# Mutating a minibinder against a DSBA-like thioredoxin domain-containing protein

The site on this DSBA-like thioredoxin domain-containing protein from Actinomycetes posed a mixed chemical problem. A binder had to accommodate a positively charged terminal stretch, exposed backbone groups, and aromatic rings set among acidic side chains.

Target sequence: MRTRFKLARDEDGFVARLTPAQTAAMREALSHVRHRDVSDLTLRLRLGTDRETVDALIERLAGGHTESRDIRFRAEELHAVHSALTTAPTMFVSREGAFLQEPFHIRLGFYRENFDALAYGIAEAVSEV

Starting minibinder, 63 residues: PTTLRIYFDIDDEDEVDEELEELQESARNYYYYYSDNTVYVVVRGKSSEEAIELAKKILEALA

This is the structural model for those sequences.
Amino acid sequence: MRTRFKLARDEDGFVARLTPAQTAAMREALSHVRHRDVSDLTLRLRLGTDRETVDALIERLAGGHTESRDIRFRAEELHAVHSALTTAPTMFVSREGAFLQEPFHIRLGFYRENFDALAYGIAEAVSEV
Amino acid sequence: PTTLRIYFDIDDEDEVDEELEELQESARNYYYYYSDNTVYVVVRGKSSEEAIELAKKILEALA
């Protein structure tokens, strides 16, 4: 999975050409955080947006594609993706503070390092717009 | 669990992206990025044998 990419500024936000692996990582992270809590307040705290926006974003990142495609993001949506990639790993920490890589990999299909690297790539791409 | 870090000098990032995206089944078990005409690849496996096998697939794709 490539973890660094470019964002193009659009009139209403940003456009990125994303690979199937990148969209899958973003979708899995959003989906996991979205379905962990049912409270709108907690979701807004974690992802900085409402349930409707998150659900629409998950659908936009839907799988079944084998080629790279252009995905549009509002700033709020890009923030939600970045926050999901950084928040999802925190849900796999033991009471003693140890990260549970095997459960994480089984549930999300990625290693934590992929999520961390992709989140870093989002931050770098935003700084270069 | 094993992590391998490998790097290669490259001429064309778009060509590398195309070749590595053909490894979609494996794409969840490694990540890569570019710096100073070099591609850096980080491979993870449950064992050294698994990580080495994936690293070989990546090297073959870029040959």

All structures and binding outcomes here were computed, and none came from an assay. Mutations always refer to the binder.

## 1. Arg28 to Ile, Tyr31 to Ala

With Arg28 to Ile and Tyr31 to Ala, the binder was predicted to grip the target far worse than the starting design. Arg28 had rested against target Gly109 and Phe110, and Tyr31 against target Thr3, Glu113, Asn114 and Ala117. Shorter side chains probably sacrificed packing, but no reliable complex emerged to show it.

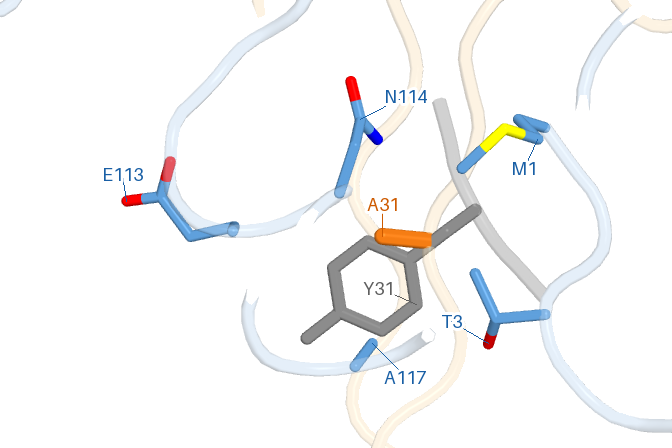
Tyr31 to Ala, with the old side chain gray, the new one orange, and target residues including Thr3, Glu113 and Asn114 blue. Throughout, dashed lines are the polar contacts of just the one model drawn; the text counts only contacts that most of the models share.

## 2. Lys46 to Phe

By the model's reckoning, the Lys46 to Phe variant was a stronger binder than the starting design. The loop lysine had only grazed target Tyr111, whereas phenylalanine nestled against target Gln101, Glu102, His105 and Tyr111 and hydrogen-bonded to Tyr111 through its backbone. The ring plausibly buried more surface, and the mutation was kept.

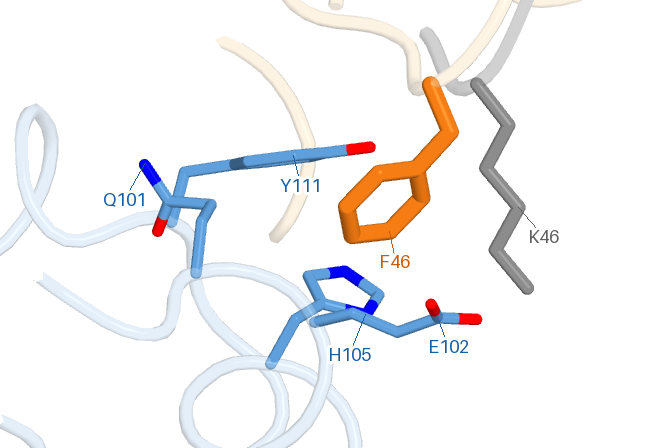
Lys46 to Phe beside target Gln101, Glu102, His105 and Tyr111.

## 3. Gln24 to Gly, Tyr31 to Met, Phe46 to Lys

Once Gln24 to Gly, Tyr31 to Met and Phe46 to Lys were in the sequence, predicted affinity was higher. Gly24 gave up a hydrogen bond to the backbone of target Thr66, and Lys46 lost the ring's packing. Met31 still lay against target Thr3, Glu113 and Asn114, though not Ala117, while binder Glu21 gained contacts with target Pro20 and Ala21. These changes did not clearly explain the gain. All three mutations were carried forward.

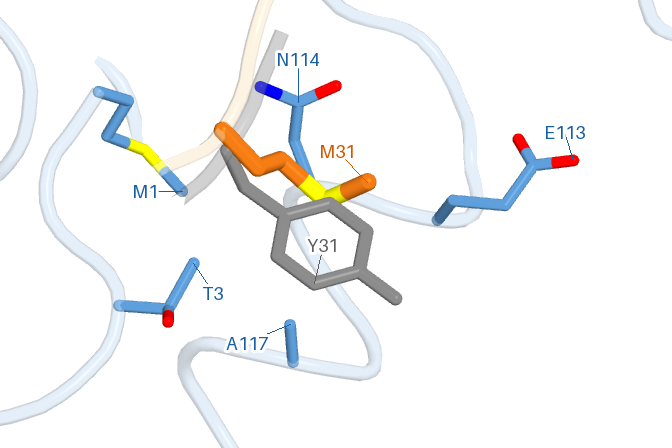
Tyr31 to Met beside target Thr3, Glu113, Asn114 and Ala117.

## 4. Arg28 to Ile, Tyr33 to Asp

Carrying Arg28 to Ile and Tyr33 to Asp, the binder was expected to attach far less firmly than the best design so far. Arg28 had covered target Gly109 and Phe110, and Tyr33 had leaned on target Arg4. The variant could not be placed reliably. Ile28 had now appeared in two large losses, though never alone.

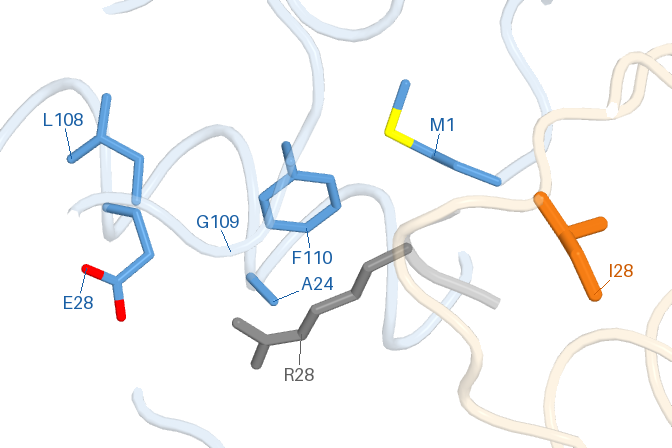
Arg28 to Ile, overlaid on the earlier design's pose, near target Leu108, Gly109 and Phe110.

## 5. Tyr30 to Met, Met31 to Tyr

With Tyr30 to Met and Met31 to Tyr, the modelled grip was far worse, and the binding geometry was uncertain. The backbone of Tyr30 had hydrogen-bonded to target Met1 and Asn114. Since earlier designs had accommodated Tyr31, suspicion fell on position 30, whose ring may have helped hold the binder's strand in place.

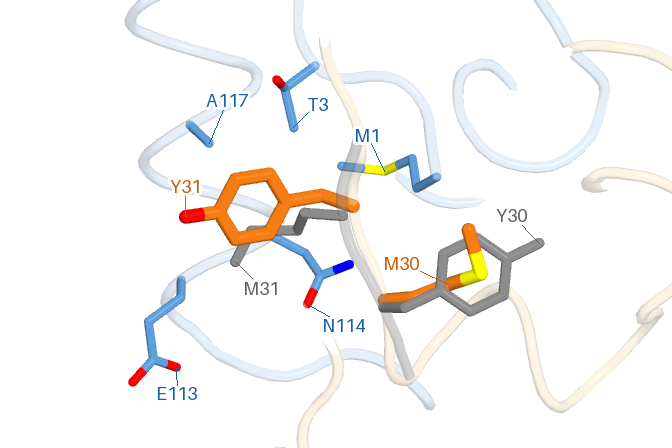
Tyr30 to Met and Met31 to Tyr, overlaid on the earlier design's pose, near target Met1, Thr3 and Asn114.

## 6. Tyr33 to Gly

The Tyr33 to Gly variant was computed to be a far weaker binder than the best design so far, with no dependable bound structure. Glycine removed the side chain that had lain against target Arg4, and its flexibility may also have loosened the strand.

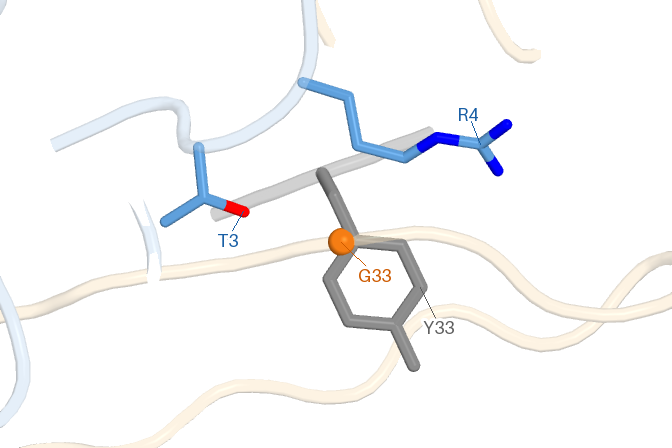
Tyr33 to Gly beside target Thr3 and Arg4.

## 7. Ala27 to Trp, Asn29 to Phe

Once Ala27 to Trp and Asn29 to Phe were introduced, predicted affinity was far lower. Ala27 had shared a backbone hydrogen bond with target Met1, while Asn29 had hydrogen-bonded to target His105 and touched target Tyr111. Tryptophan may have been too bulky, and phenylalanine lacked asparagine's polar amide, but the complex was too uncertain to support either explanation.

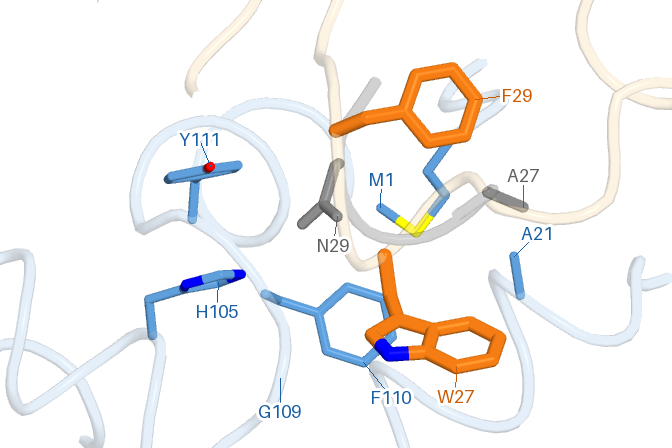
Ala27 to Trp and Asn29 to Phe near target Met1, His105 and Tyr111.

## 8. Gly45 to Trp

Carrying Gly45 to Trp, the binder was predicted to attach less firmly. Glycine had brushed target Tyr111, yet the much larger tryptophan found no lasting contact. The backbone of binder Arg28 also lost its hydrogen bond to target Asn114, suggesting that the added bulk disturbed the fit.

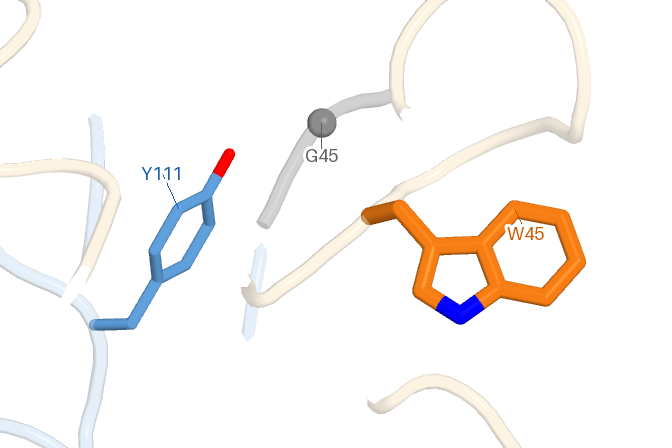
Gly45 to Trp near target Tyr111.

## 9. Tyr32 to Gln, Gly45 to Met

With Tyr32 to Gln and Gly45 to Met, the binder was expected to grip far worse, and no trustworthy complex resulted. Tyr32 had paired its backbone with target Met1 and Thr3 and packed against target Met1 and Arg2. Losing that ring, enlarging position 45, or both could have been responsible.

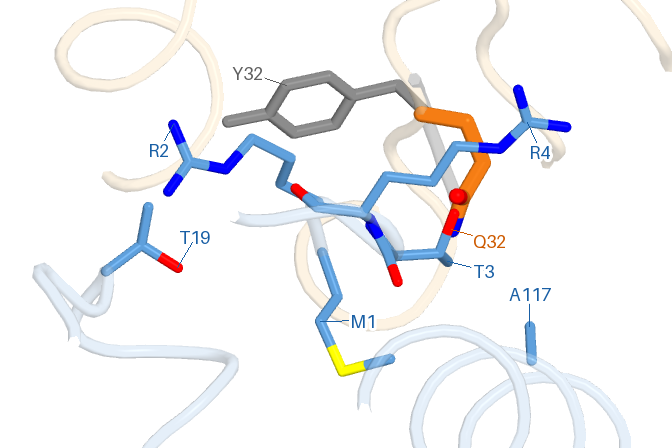
Tyr32 to Gln, overlaid on the earlier design's pose, near target Met1, Arg2 and Thr3.

## 10. Ala27 to Val, Tyr30 to Met

By the model's reckoning, the variant with Ala27 to Val and Tyr30 to Met was far weaker than the best design so far. It sat differently on the target, and both positions lost their backbone hydrogen bonds to target Met1. Val27 made no persistent contact, and Met30 only skimmed target Ala21.

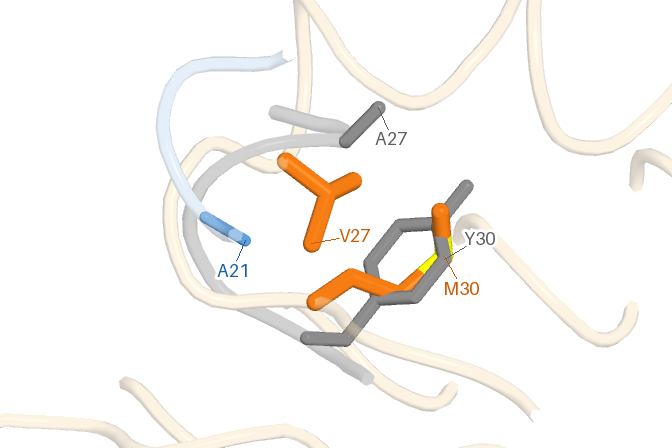
Ala27 to Val and Tyr30 to Met, with the old binder overlaid on the new pose and target Ala21 drawn.

## 11. Glu22 to Ser, Tyr33 to Asp

Once Glu22 to Ser and Tyr33 to Asp were in place, predicted affinity rose, and both were kept. Asp33 stayed against target Arg4 and added salt bridges to target Arg2 and Arg4. Position 22, in the first helix, had no stable target contact before or after. Charge pairing was the likelier explanation, although neither mutation was tested alone. The result also pointed to Ile28 as the liability in design 4.

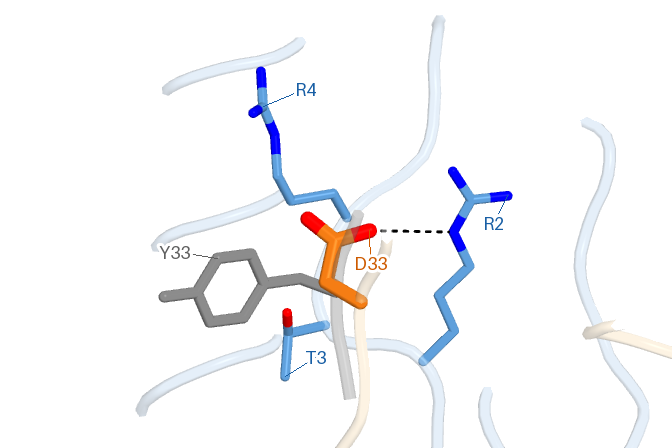
Tyr33 to Asp beside target Arg2, Thr3 and Arg4.

## 12. Thr3 to Ile, Ala27 to Val, Met31 to Thr

Carrying Thr3 to Ile, Ala27 to Val and Met31 to Thr, the binder was modelled as attaching far less firmly, with no well-defined placement. Binder Thr3 had made no sustained target contact. Valine may have disrupted the approach to target Met1, and threonine may have been too short to replace methionine against target Glu113 and Asn114.

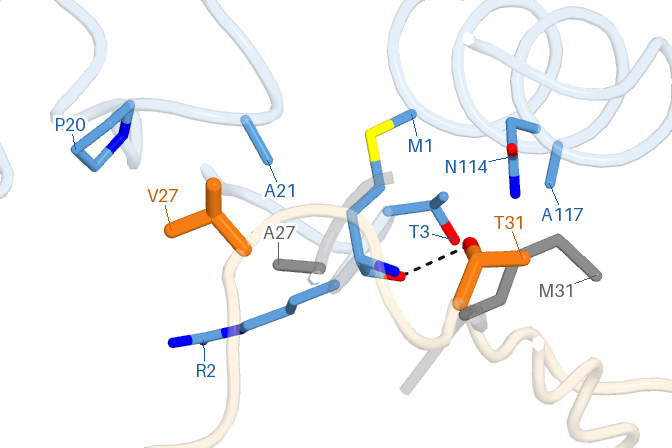
Ala27 to Val and Met31 to Thr near target Met1, Thr3 and Asn114.

## 13. Lys46 to Phe

With Lys46 to Phe, the binder was predicted to grip better, and the mutation was retained. It traded a salt bridge with target Glu102 for packing against target Gln101, Glu102, His105 and Tyr111, echoing design 2. Binder Asp14 and Asp17 also gained salt bridges to target Lys6, and the backbone of binder Tyr34 hydrogen-bonded to target Arg4, though binder Asp33 lost its bridge to target Arg2. Design 3 had thus probably improved despite losing this ring.

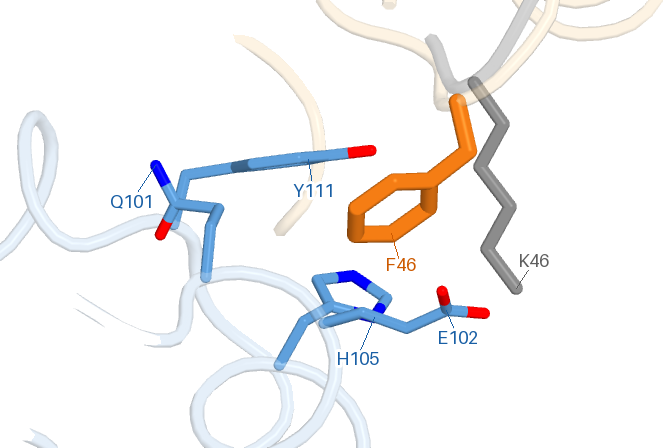
Lys46 to Phe beside target Gln101, Glu102, His105 and Tyr111.

## 14. Asp33 to Gly

The Asp33 to Gly variant was computed to be far weaker than the best design so far. The packing and salt bridge with target Arg4 vanished, leaving a faint touch on target Thr3. The binder's salt bridges to target Lys6 and hydrogen bond to target Thr19 also disappeared. Together with design 6, this suggested that a side chain here steadied the surrounding interface.

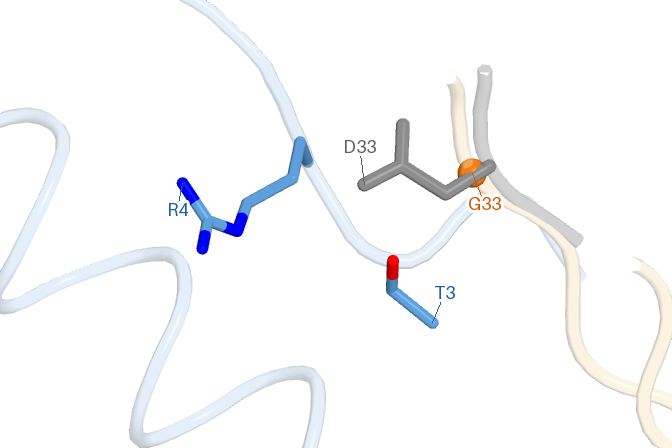
Asp33 to Gly beside target Thr3 and Arg4.

## 15. Asp14 to Glu, Ala27 to Leu, Tyr32 to Val

Once Asp14 to Glu, Ala27 to Leu and Tyr32 to Val were in the sequence, predicted affinity fell sharply, leaving no credible complex. Glu14 preserved the charge that had paired with target Lys6. The likelier causes were added bulk at position 27 and loss of the ring against target Met1 and Arg2.

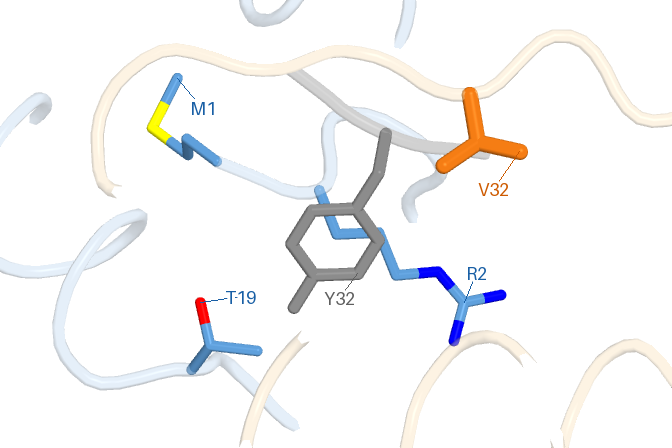
Tyr32 to Val near target Met1, Arg2 and Thr19.

## 16. Ala27 to Val

Carrying Ala27 to Val alone, the binder was expected to attach far less firmly and could not be positioned reliably. Valine's branched side chain may have crowded the backbone hydrogen bond to target Met1 or strained the binder's second helix. This mutation could by itself have accounted for the losses in designs 10 and 12.

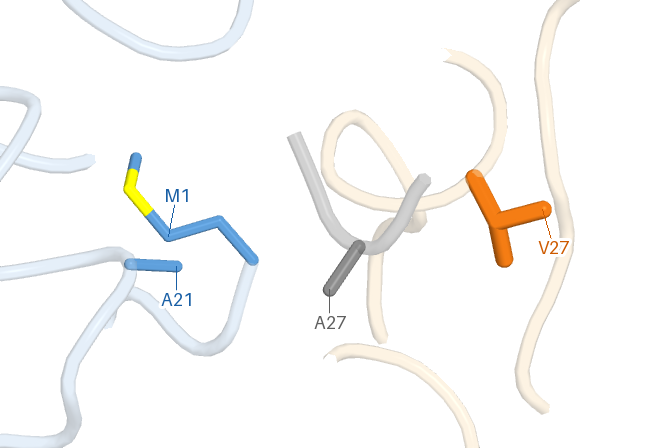
Ala27 to Val near target Met1 and Ala21.

## The best design and what the target favored

Design 13 was best overall, with far better predicted binding than the start. It carried Glu22 to Ser, Gln24 to Gly, Tyr31 to Met, Tyr33 to Asp and Lys46 to Phe.

Final sequence: PTTLRIYFDIDDEDEVDEELESLGESARNYMYDYSDNTVYVVVRGFSSEEAIELAKKILEALA

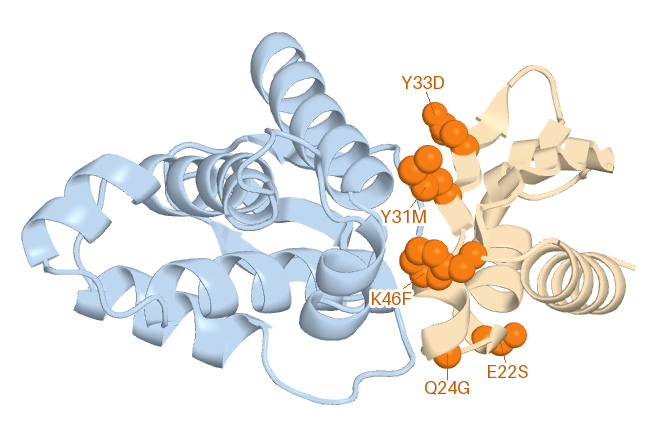
The final complex, with the target pale blue, the binder pale orange, and side chains that differ from the start as orange spheres.

The predictions favored a binder whose backbone at positions 27, 30, 32 and 34 hydrogen-bonded along the target's first four residues. Around that strand, acidic side chains at binder positions 13, 14, 17 and 33 met target Arg2, Arg4 and Lys6. On the neighboring patch, binder Phe46 supplied an aromatic ring against target His105 and Tyr111, binder Asn29 hydrogen-bonded to that histidine, and binder Arg44 paired with target Glu113.

The predictions also favored a small alanine at binder position 27 and disfavored glycine at 33 and tryptophan at 45. Less certainly, because the evidence came from combined mutations, they favored keeping Arg28, Tyr30 and Tyr32, with a sizeable packing side chain such as methionine or tyrosine at 31.